Editing a minibinder against bacterial arsenate reductase

The starting design is an 82-residue minibinder that rests its third and fourth helices against bacterial arsenate reductase. All structures and binding outcomes here come from computation rather than measurement.

Target sequence: MSDITIYHNPRCSKSRATLALLQERGVSPAIVLYLDDPPDARELTDLLRKLGMRATQLVRRGEADYKAGGLDRESSDEQVLAAMAKHPKLIERPIVVRGERAVLGRPPENVLALLGE

Starting binder sequence: SLERLIAETKEKVKERNVKEIVSLLKQIYDVLEKMGAPQIAQYKKEIKYLIKELQKMLPEPDLRDNIDDVSQVLDNVDFELN

Structure prediction before any mutation:
Amino acid sequence: MSDITIYHNPRCSKSRATLALLQERGVSPAIVLYLDDPPDARELTDLLRKLGMRATQLVRRGEADYKAGGLDRESSDEQVLAAMAKHPKLIERPIVVRGERAVLGRPPENVLALLGE
Amino acid sequence: SLERLIAETKEKVKERNVKEIVSLLKQIYDVLEKMGAPQIAQYKKEIKYLIKELQKMLPEPDLRDNIDDVSQVLDNVDFELN
């Protein structure tokens, strides 16, 4: 079994391109359709740690749920994380996880770093 | 100024004006390159990728998705720098 998981949105071109790169390299990742099976706050915290990102680096500010959720420039990392758990459309995608490391597939070629070259 | 370039680019995103978006993104990329700020390094990579993709002859859904991504990456640059 592949040790790689992709948090995937099939309607997102970057998510599709990232998955295609993995498949080209012979990887069959576990696919999480995070809009259907949203990560909770604990899983998001773990993802952010593996990404090396703050919540403000993962949140999609252009989504309607950002302002509707009361988020702004002064929001804490905890408020942003809670909003992403409640509104999974706020989560930037795709996230690709391998063990204790993760990358954001934007651009999709970032996933190559997880494959060891 | 970078602020002006970002605002103008976001207007061209609304108009779906690909040639102007690419031209403005190249100017933004040059400004960010000269700044050398580490907190925007990932967005510089994303901008460079979007320039390449927007210059391709893409199917309309992929083109639209790339154009929408321009606005989001510029919002992230603005957030990190201000």

On binder helix 3, Lys45 lies against target Pro107 and hydrogen-bonds to target Asn110, Glu46 pairs with target Arg106, and Tyr49 covers target Lys14, Pro107 and Pro108. On helix 4, Asp62, Asp65, Asn66 and Asp69 make polar contacts across target Ser13, Lys14, Arg16 and Arg106. Further along, Gln72 meets target Arg60 and Glu92, and Phe79 sits against target Thr56, Arg61 and Arg73.

Each variant makes one edit to the template, the best binder design so far.

Would you label N76Q, on helix 4, a gain, a loss or neutral for binding?

Result: A predicted loss. Asn76 only grazes target Val59 and Arg61, and with the longer glutamine the binder has no reliable placement. Such light contacts do not explain why.

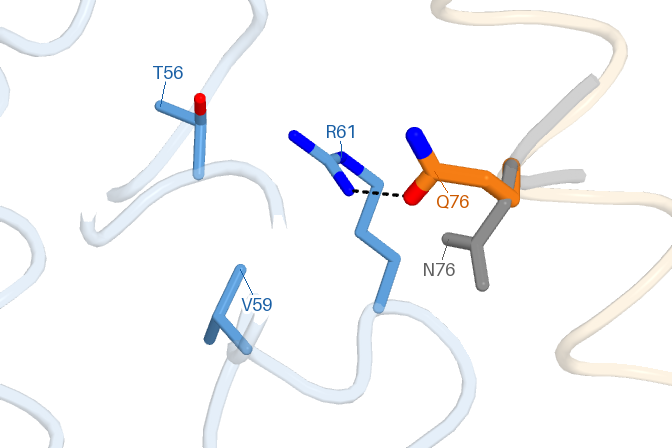
N76Q, with the old side chain gray, the new one orange, and target Thr56, Val59 and Arg61 blue. Dashes in these pictures mark polar contacts in a single prediction; the text goes by what most predictions agree on, which may be fewer bonds.

Is the E46R variant, with a charge reversed on helix 3, a poorer binder than the template?

Result: No, it is predicted to bind better, and it becomes the template. Glu46 forms a salt bridge with target Arg106, whereas Arg46 lies against that residue despite their shared positive charge. Arginines can stack their flat ends, so packing may outweigh the repulsion.

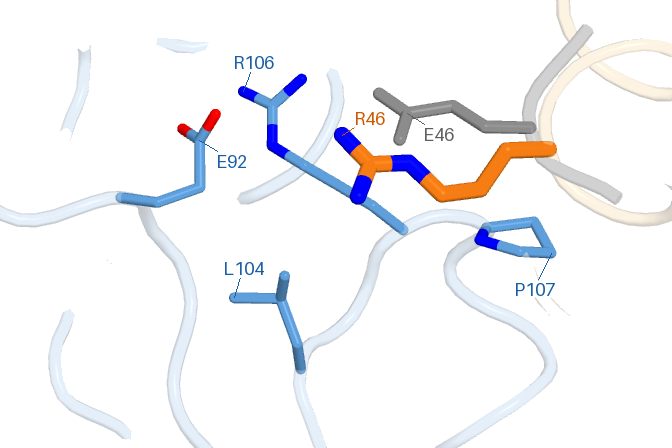
E46R with target Glu92, Leu104, Arg106 and Pro107.

Does D69Q, in the middle of helix 4, cost us anything in binding?

Result: Yes, much predicted binding is lost. Asp69 forms a salt bridge with target Arg106, though it also lies near the negative target Glu92. Neutral, longer glutamine leaves the binder's position uncertain, suggesting that the bridge matters more than the repulsion.

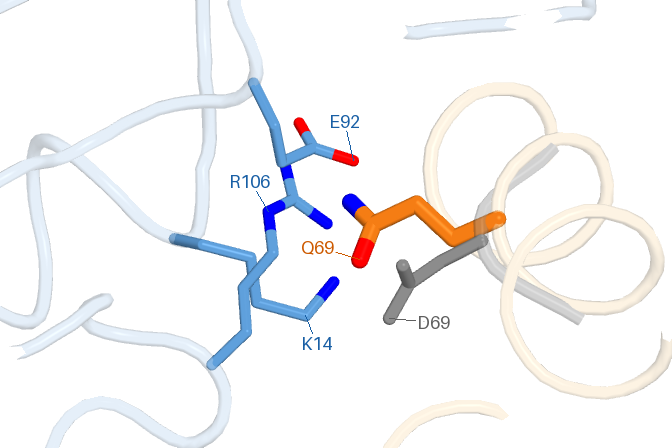
D69Q laid onto the template's pose, with target Lys14, Glu92 and Arg106.

What verdict would you give D62L, early in helix 4?

Result: Unfavourable; predicted binding falls sharply. Asp62 touches target Ser13 and pairs with target Arg16. With leucine no convincing complex emerges, probably because a hydrocarbon cannot replace that charge pair.

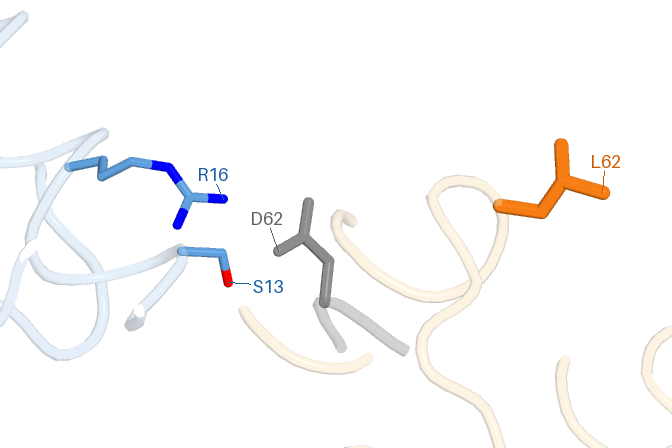
D62L laid onto the template's pose, with target Ser13 and Arg16.

Is N66L, one turn further along, a gain, a loss or neutral?

Result: A large predicted loss. Asn66 hydrogen-bonds to target Lys14, while the leucine variant finds no dependable fit. The two side chains are similar in size, which points to the missing polar group.

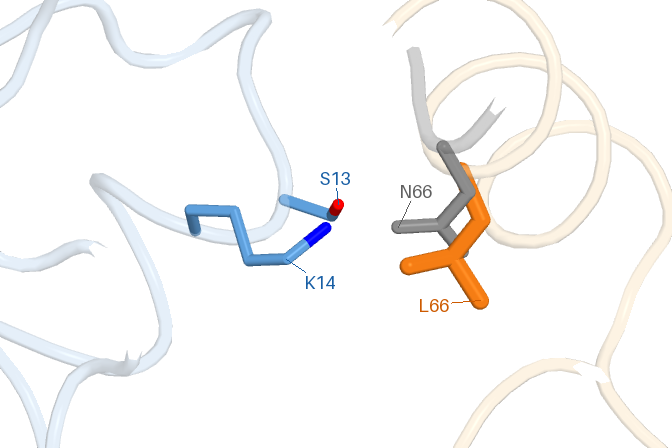
N66L with target Ser13 and Lys14.

Does D75L, on helix 4, make a poorer binder than the template?

Result: No, it makes a far better one in the prediction, and Leu75 joins Arg46 in the template. Asp75 hardly reaches target Arg61, but leucine settles against it, and binder Gln72 gains packing and a hydrogen bond with the backbone of target Gly62. Arginine has a hydrocarbon stem as well as a charged tip, so a nonpolar neighbour may suit it better than an acid that forms no bridge.

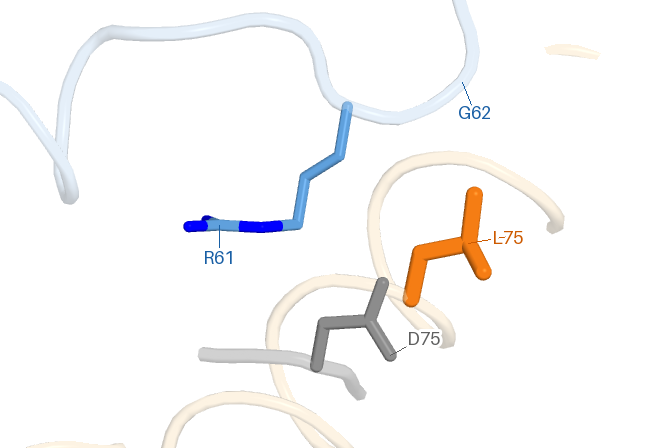
D75L with target Arg61 and Gly62.

Is there a binding cost to F79Q, near the end of helix 4?

Result: Yes, a heavy predicted cost. Phe79 rests on target Thr56, Arg61 and Arg73, with a backbone hydrogen bond to the last. Glutamine only brushes target Arg54, Thr56 and Arg61. The binder shifts, and its distant Asp62 loses the bridge to target Arg16, so the ring appears to hold the helix in position.

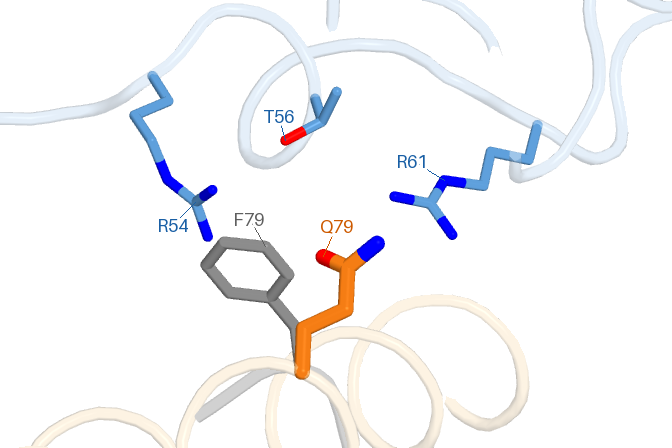
F79Q with the old binder laid onto the new pose, showing target Arg54, Thr56 and Arg61.

How would you judge D69N, which swaps an acid for its amide?

Result: Unfavourable; computed binding drops steeply. In this template Asp69 bridges both target Lys14 and Arg106. Asparagine keeps nearly the same shape yet, like glutamine, gives no trustworthy placement. Together these variants suggest that the position needs its charge.

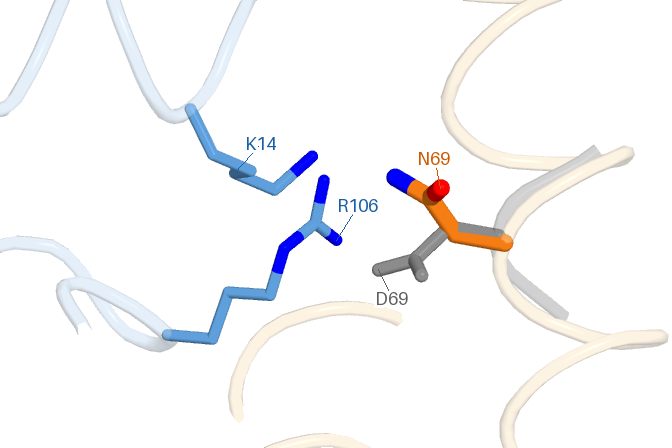
D69N with target Lys14 and Arg106.

Does the reverse swap at a nearby position, N66D, count as gain, loss or neutral?

Result: A large modelled loss. The hydrogen bond from Asn66 to target Lys14 might seem ready to become a salt bridge, but the variant has no clear docking position. Crowding another acid among binder Asp62, Asp65 and Asp69 may be the problem.

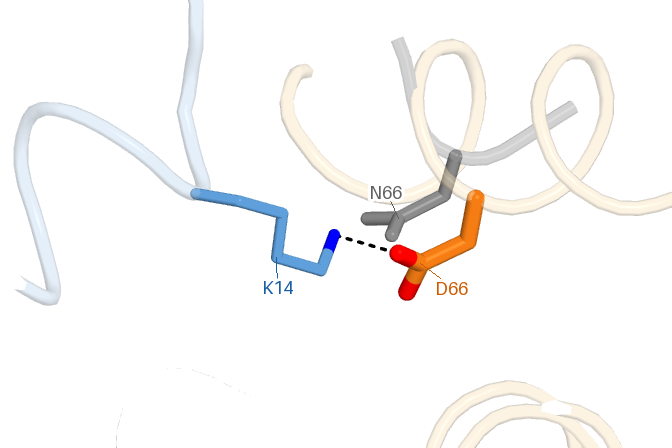
N66D with target Lys14.

Is Y43L, on helix 3, a poorer binder than the template?

Result: Yes, it is predicted to be far poorer. Tyr43 skims target Gln57, while leucine keeps no lasting target contact, and binder Asp69 loses its bridge to target Lys14. The ring may support the interface indirectly.

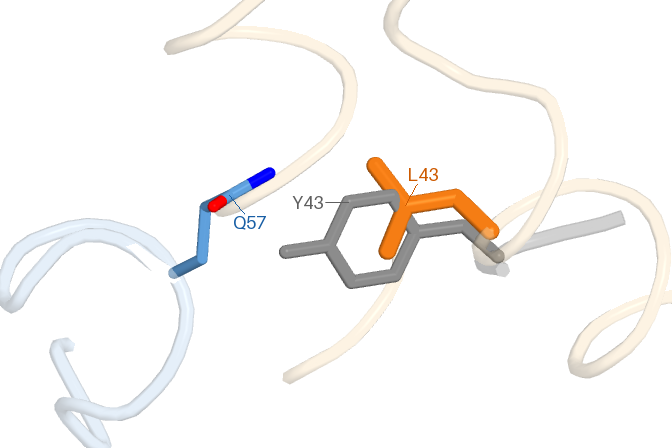
Y43L with target Gln57.

Do we give up any binding with E80R, late in helix 4?

Result: Yes, a great deal in the prediction. Both side chains merely graze target Gln57, and binder Asp65 stops packing against target Ser13. These contacts explain little, though adding positive charge near an arginine-rich surface could be unfavourable.

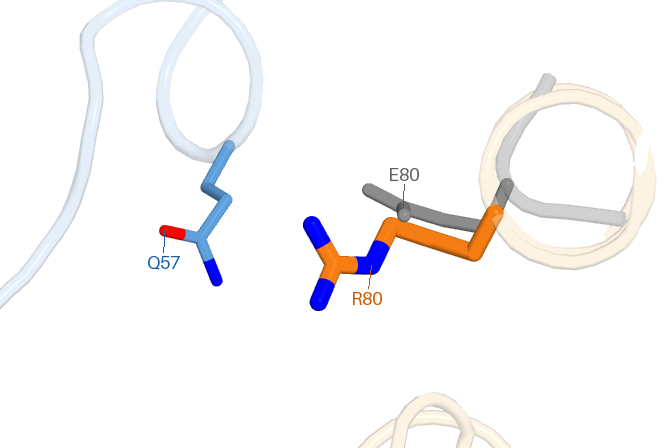
E80R with target Gln57.

What is your verdict on Y43T, which puts a hydroxyl on a smaller side chain?

Result: Unfavourable; expected binding goes far down. Threonine gives up the faint touch on target Gln57, binder Asp69 again loses its bridge to target Lys14, and binder Gln72 no longer rests on target Gly62. Neither leucine's greasiness nor threonine's hydroxyl seems to substitute for the full tyrosine.

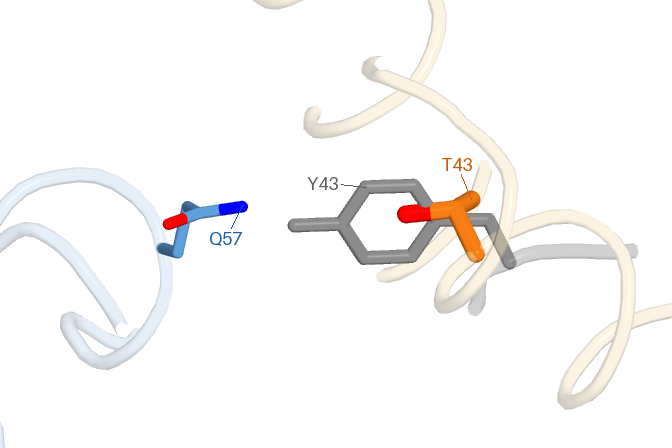
Y43T with target Gln57.

Which label fits F79M, trading a ring for a flexible nonpolar chain: gain, loss or neutral?

Result: A large predicted loss. Methionine still lies against target Arg61 and Arg73, but the contact with target Thr56 and the backbone hydrogen bond disappear, as does the bridge from binder Asp69 to target Lys14. Taken with F79Q, this suggests that a broad aromatic face matters beyond being nonpolar.

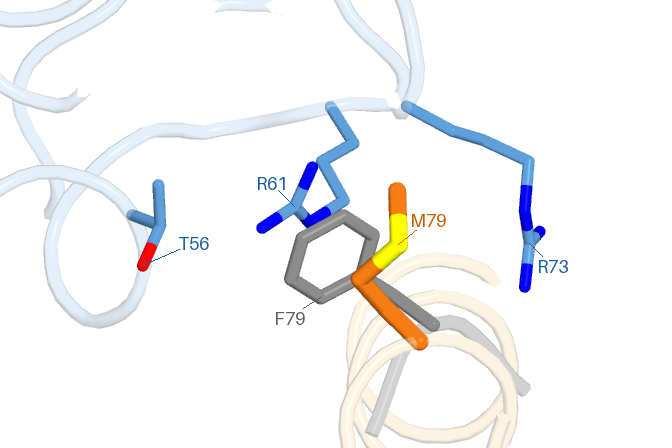
F79M with target Thr56, Arg61 and Arg73.

Would N66M bind more poorly than the template?

Result: Yes, it is modelled as a poorer binder. Methionine replaces the hydrogen bond to target Lys14 with packing, while binder Asp65 gains a salt bridge to that lysine and binder Asp69 presses against it. This compensation may be why the loss is milder than with leucine or aspartate.

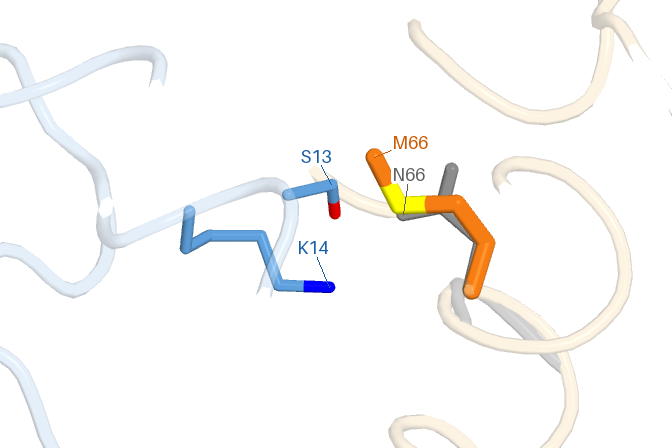
N66M with target Ser13 and Lys14.

Does N82A, at the binder's last residue, cost any binding?

Result: Yes, predicted binding suffers badly. Asn82, just beyond helix 4, makes only glancing contact with target Arg73, yet the alanine variant cannot be placed with confidence. The contacts leave this unexplained.

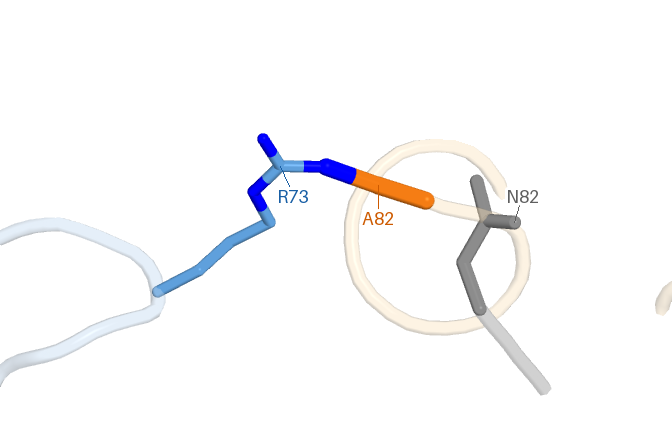
N82A with target Arg73.

How would you rate D65W, which puts a bulky ring on helix 4?

Result: Unfavourable; computed binding is much weaker. Asp65 hydrogen-bonds to both the backbone and side chain of target Ser13, whereas tryptophan holds no steady contact. The links from binder Asp62 to target Arg16 and from binder Asn66 to target Lys14 also go, as though the bulk disrupts the whole polar cluster.

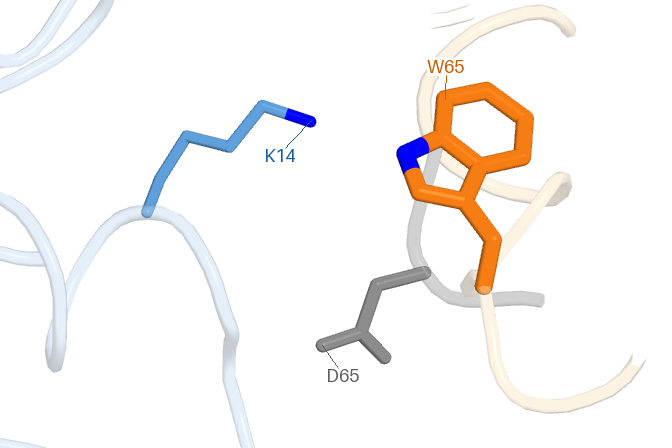
D65W with the old binder laid onto the new pose, showing target Lys14.

On a template that now carries Arg46 and Leu75, is N76Q a gain, a loss or neutral?

Result: A predicted gain, and the edit is kept. Asn76 by now lies against target Arg61 and hydrogen-bonds to it. Glutamine, one carbon longer, preserves both contacts and adds a hydrogen bond to the backbone of target Thr56. Close like-charge approaches also vanish, between binder Arg46 and target Arg106 and between binder Asp69 and target Glu92. The same edit lost earlier, so the intervening edits may have seated the helix where extra reach helps.

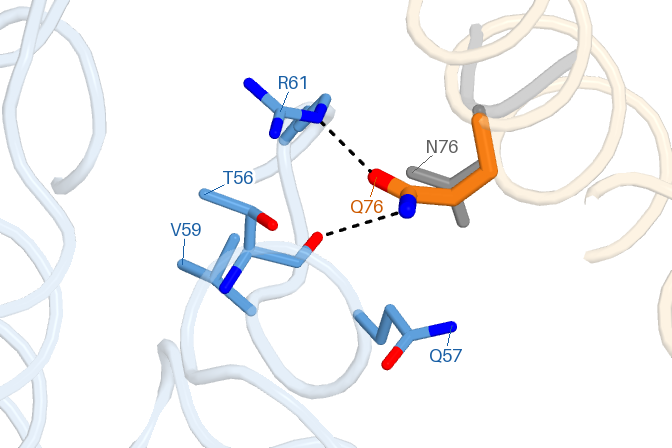
N76Q with target Thr56, Gln57, Val59 and Arg61.

Is F79Y, which adds a hydroxyl to the ring, a poorer binder than the template?

Result: No, it is predicted to be about equivalent, and the template keeps Phe79. Tyrosine covers the same target Thr56, Arg61 and Arg73. Its backbone also hydrogen-bonds to the last, a bond this template lacks, with no evident benefit.

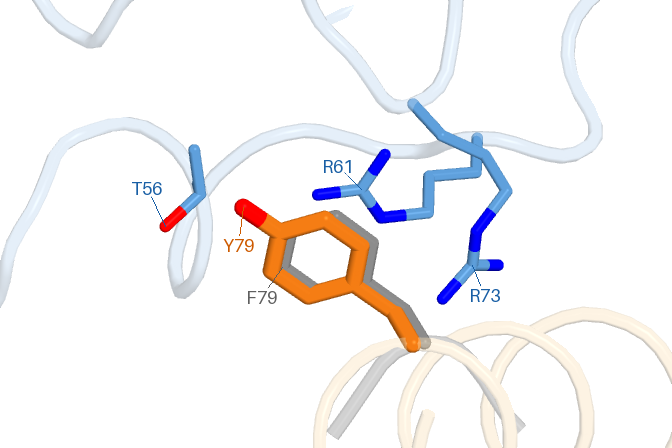
F79Y with target Thr56, Arg61 and Arg73.

The best design combines E46R, D75L and N76Q. Its interface is modelled with confidence, and it is predicted to bind far better than the start.

Final binder sequence: SLERLIAETKEKVKERNVKEIVSLLKQIYDVLEKMGAPQIAQYKKRIKYLIKELQKMLPEPDLRDNIDDVSQVLLQVDFELN

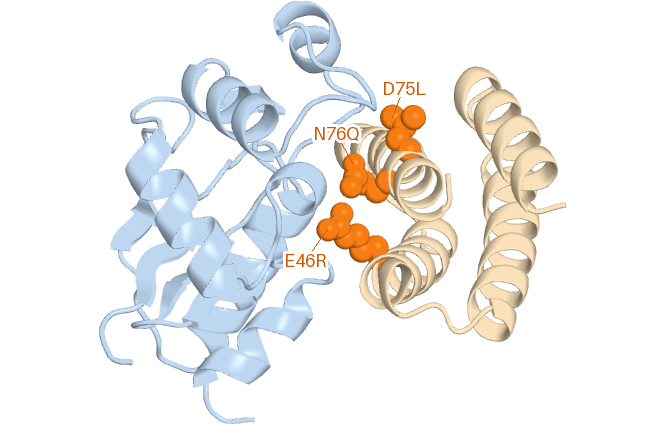
The final complex, with the target pale blue, the binder pale orange, and the side chains changed by E46R, D75L and N76Q as orange spheres.

Against this target, the predictions favour short polar side chains at one end of binder helix 4: Asp62 for target Arg16, Asp65 for target Ser13, neutral Asn66 for target Lys14, and charged Asp69 for target Lys14 and Arg106. At the other end they favour packing around target Arg61, with leucine at 75, an aromatic ring at 79 and, once Arg46 and Leu75 are present, glutamine at 76. Binder Gln72 bonds to the backbone of target Gly62, and binder Asp78 pairs with target Arg73. On helix 3, Lys45 and Tyr49 cover target Pro107, while the preferred Arg46 lies along target Arg106 and, in the final design, bridges to target Glu92.

The predictions argue against making the polar cluster greasy, neutralising Asp69, adding an acid at 66 or removing the ring at 79. They also favour retaining binder Tyr43, Glu80 and Asn82, since a residue that scarcely meets the target is not necessarily free to change.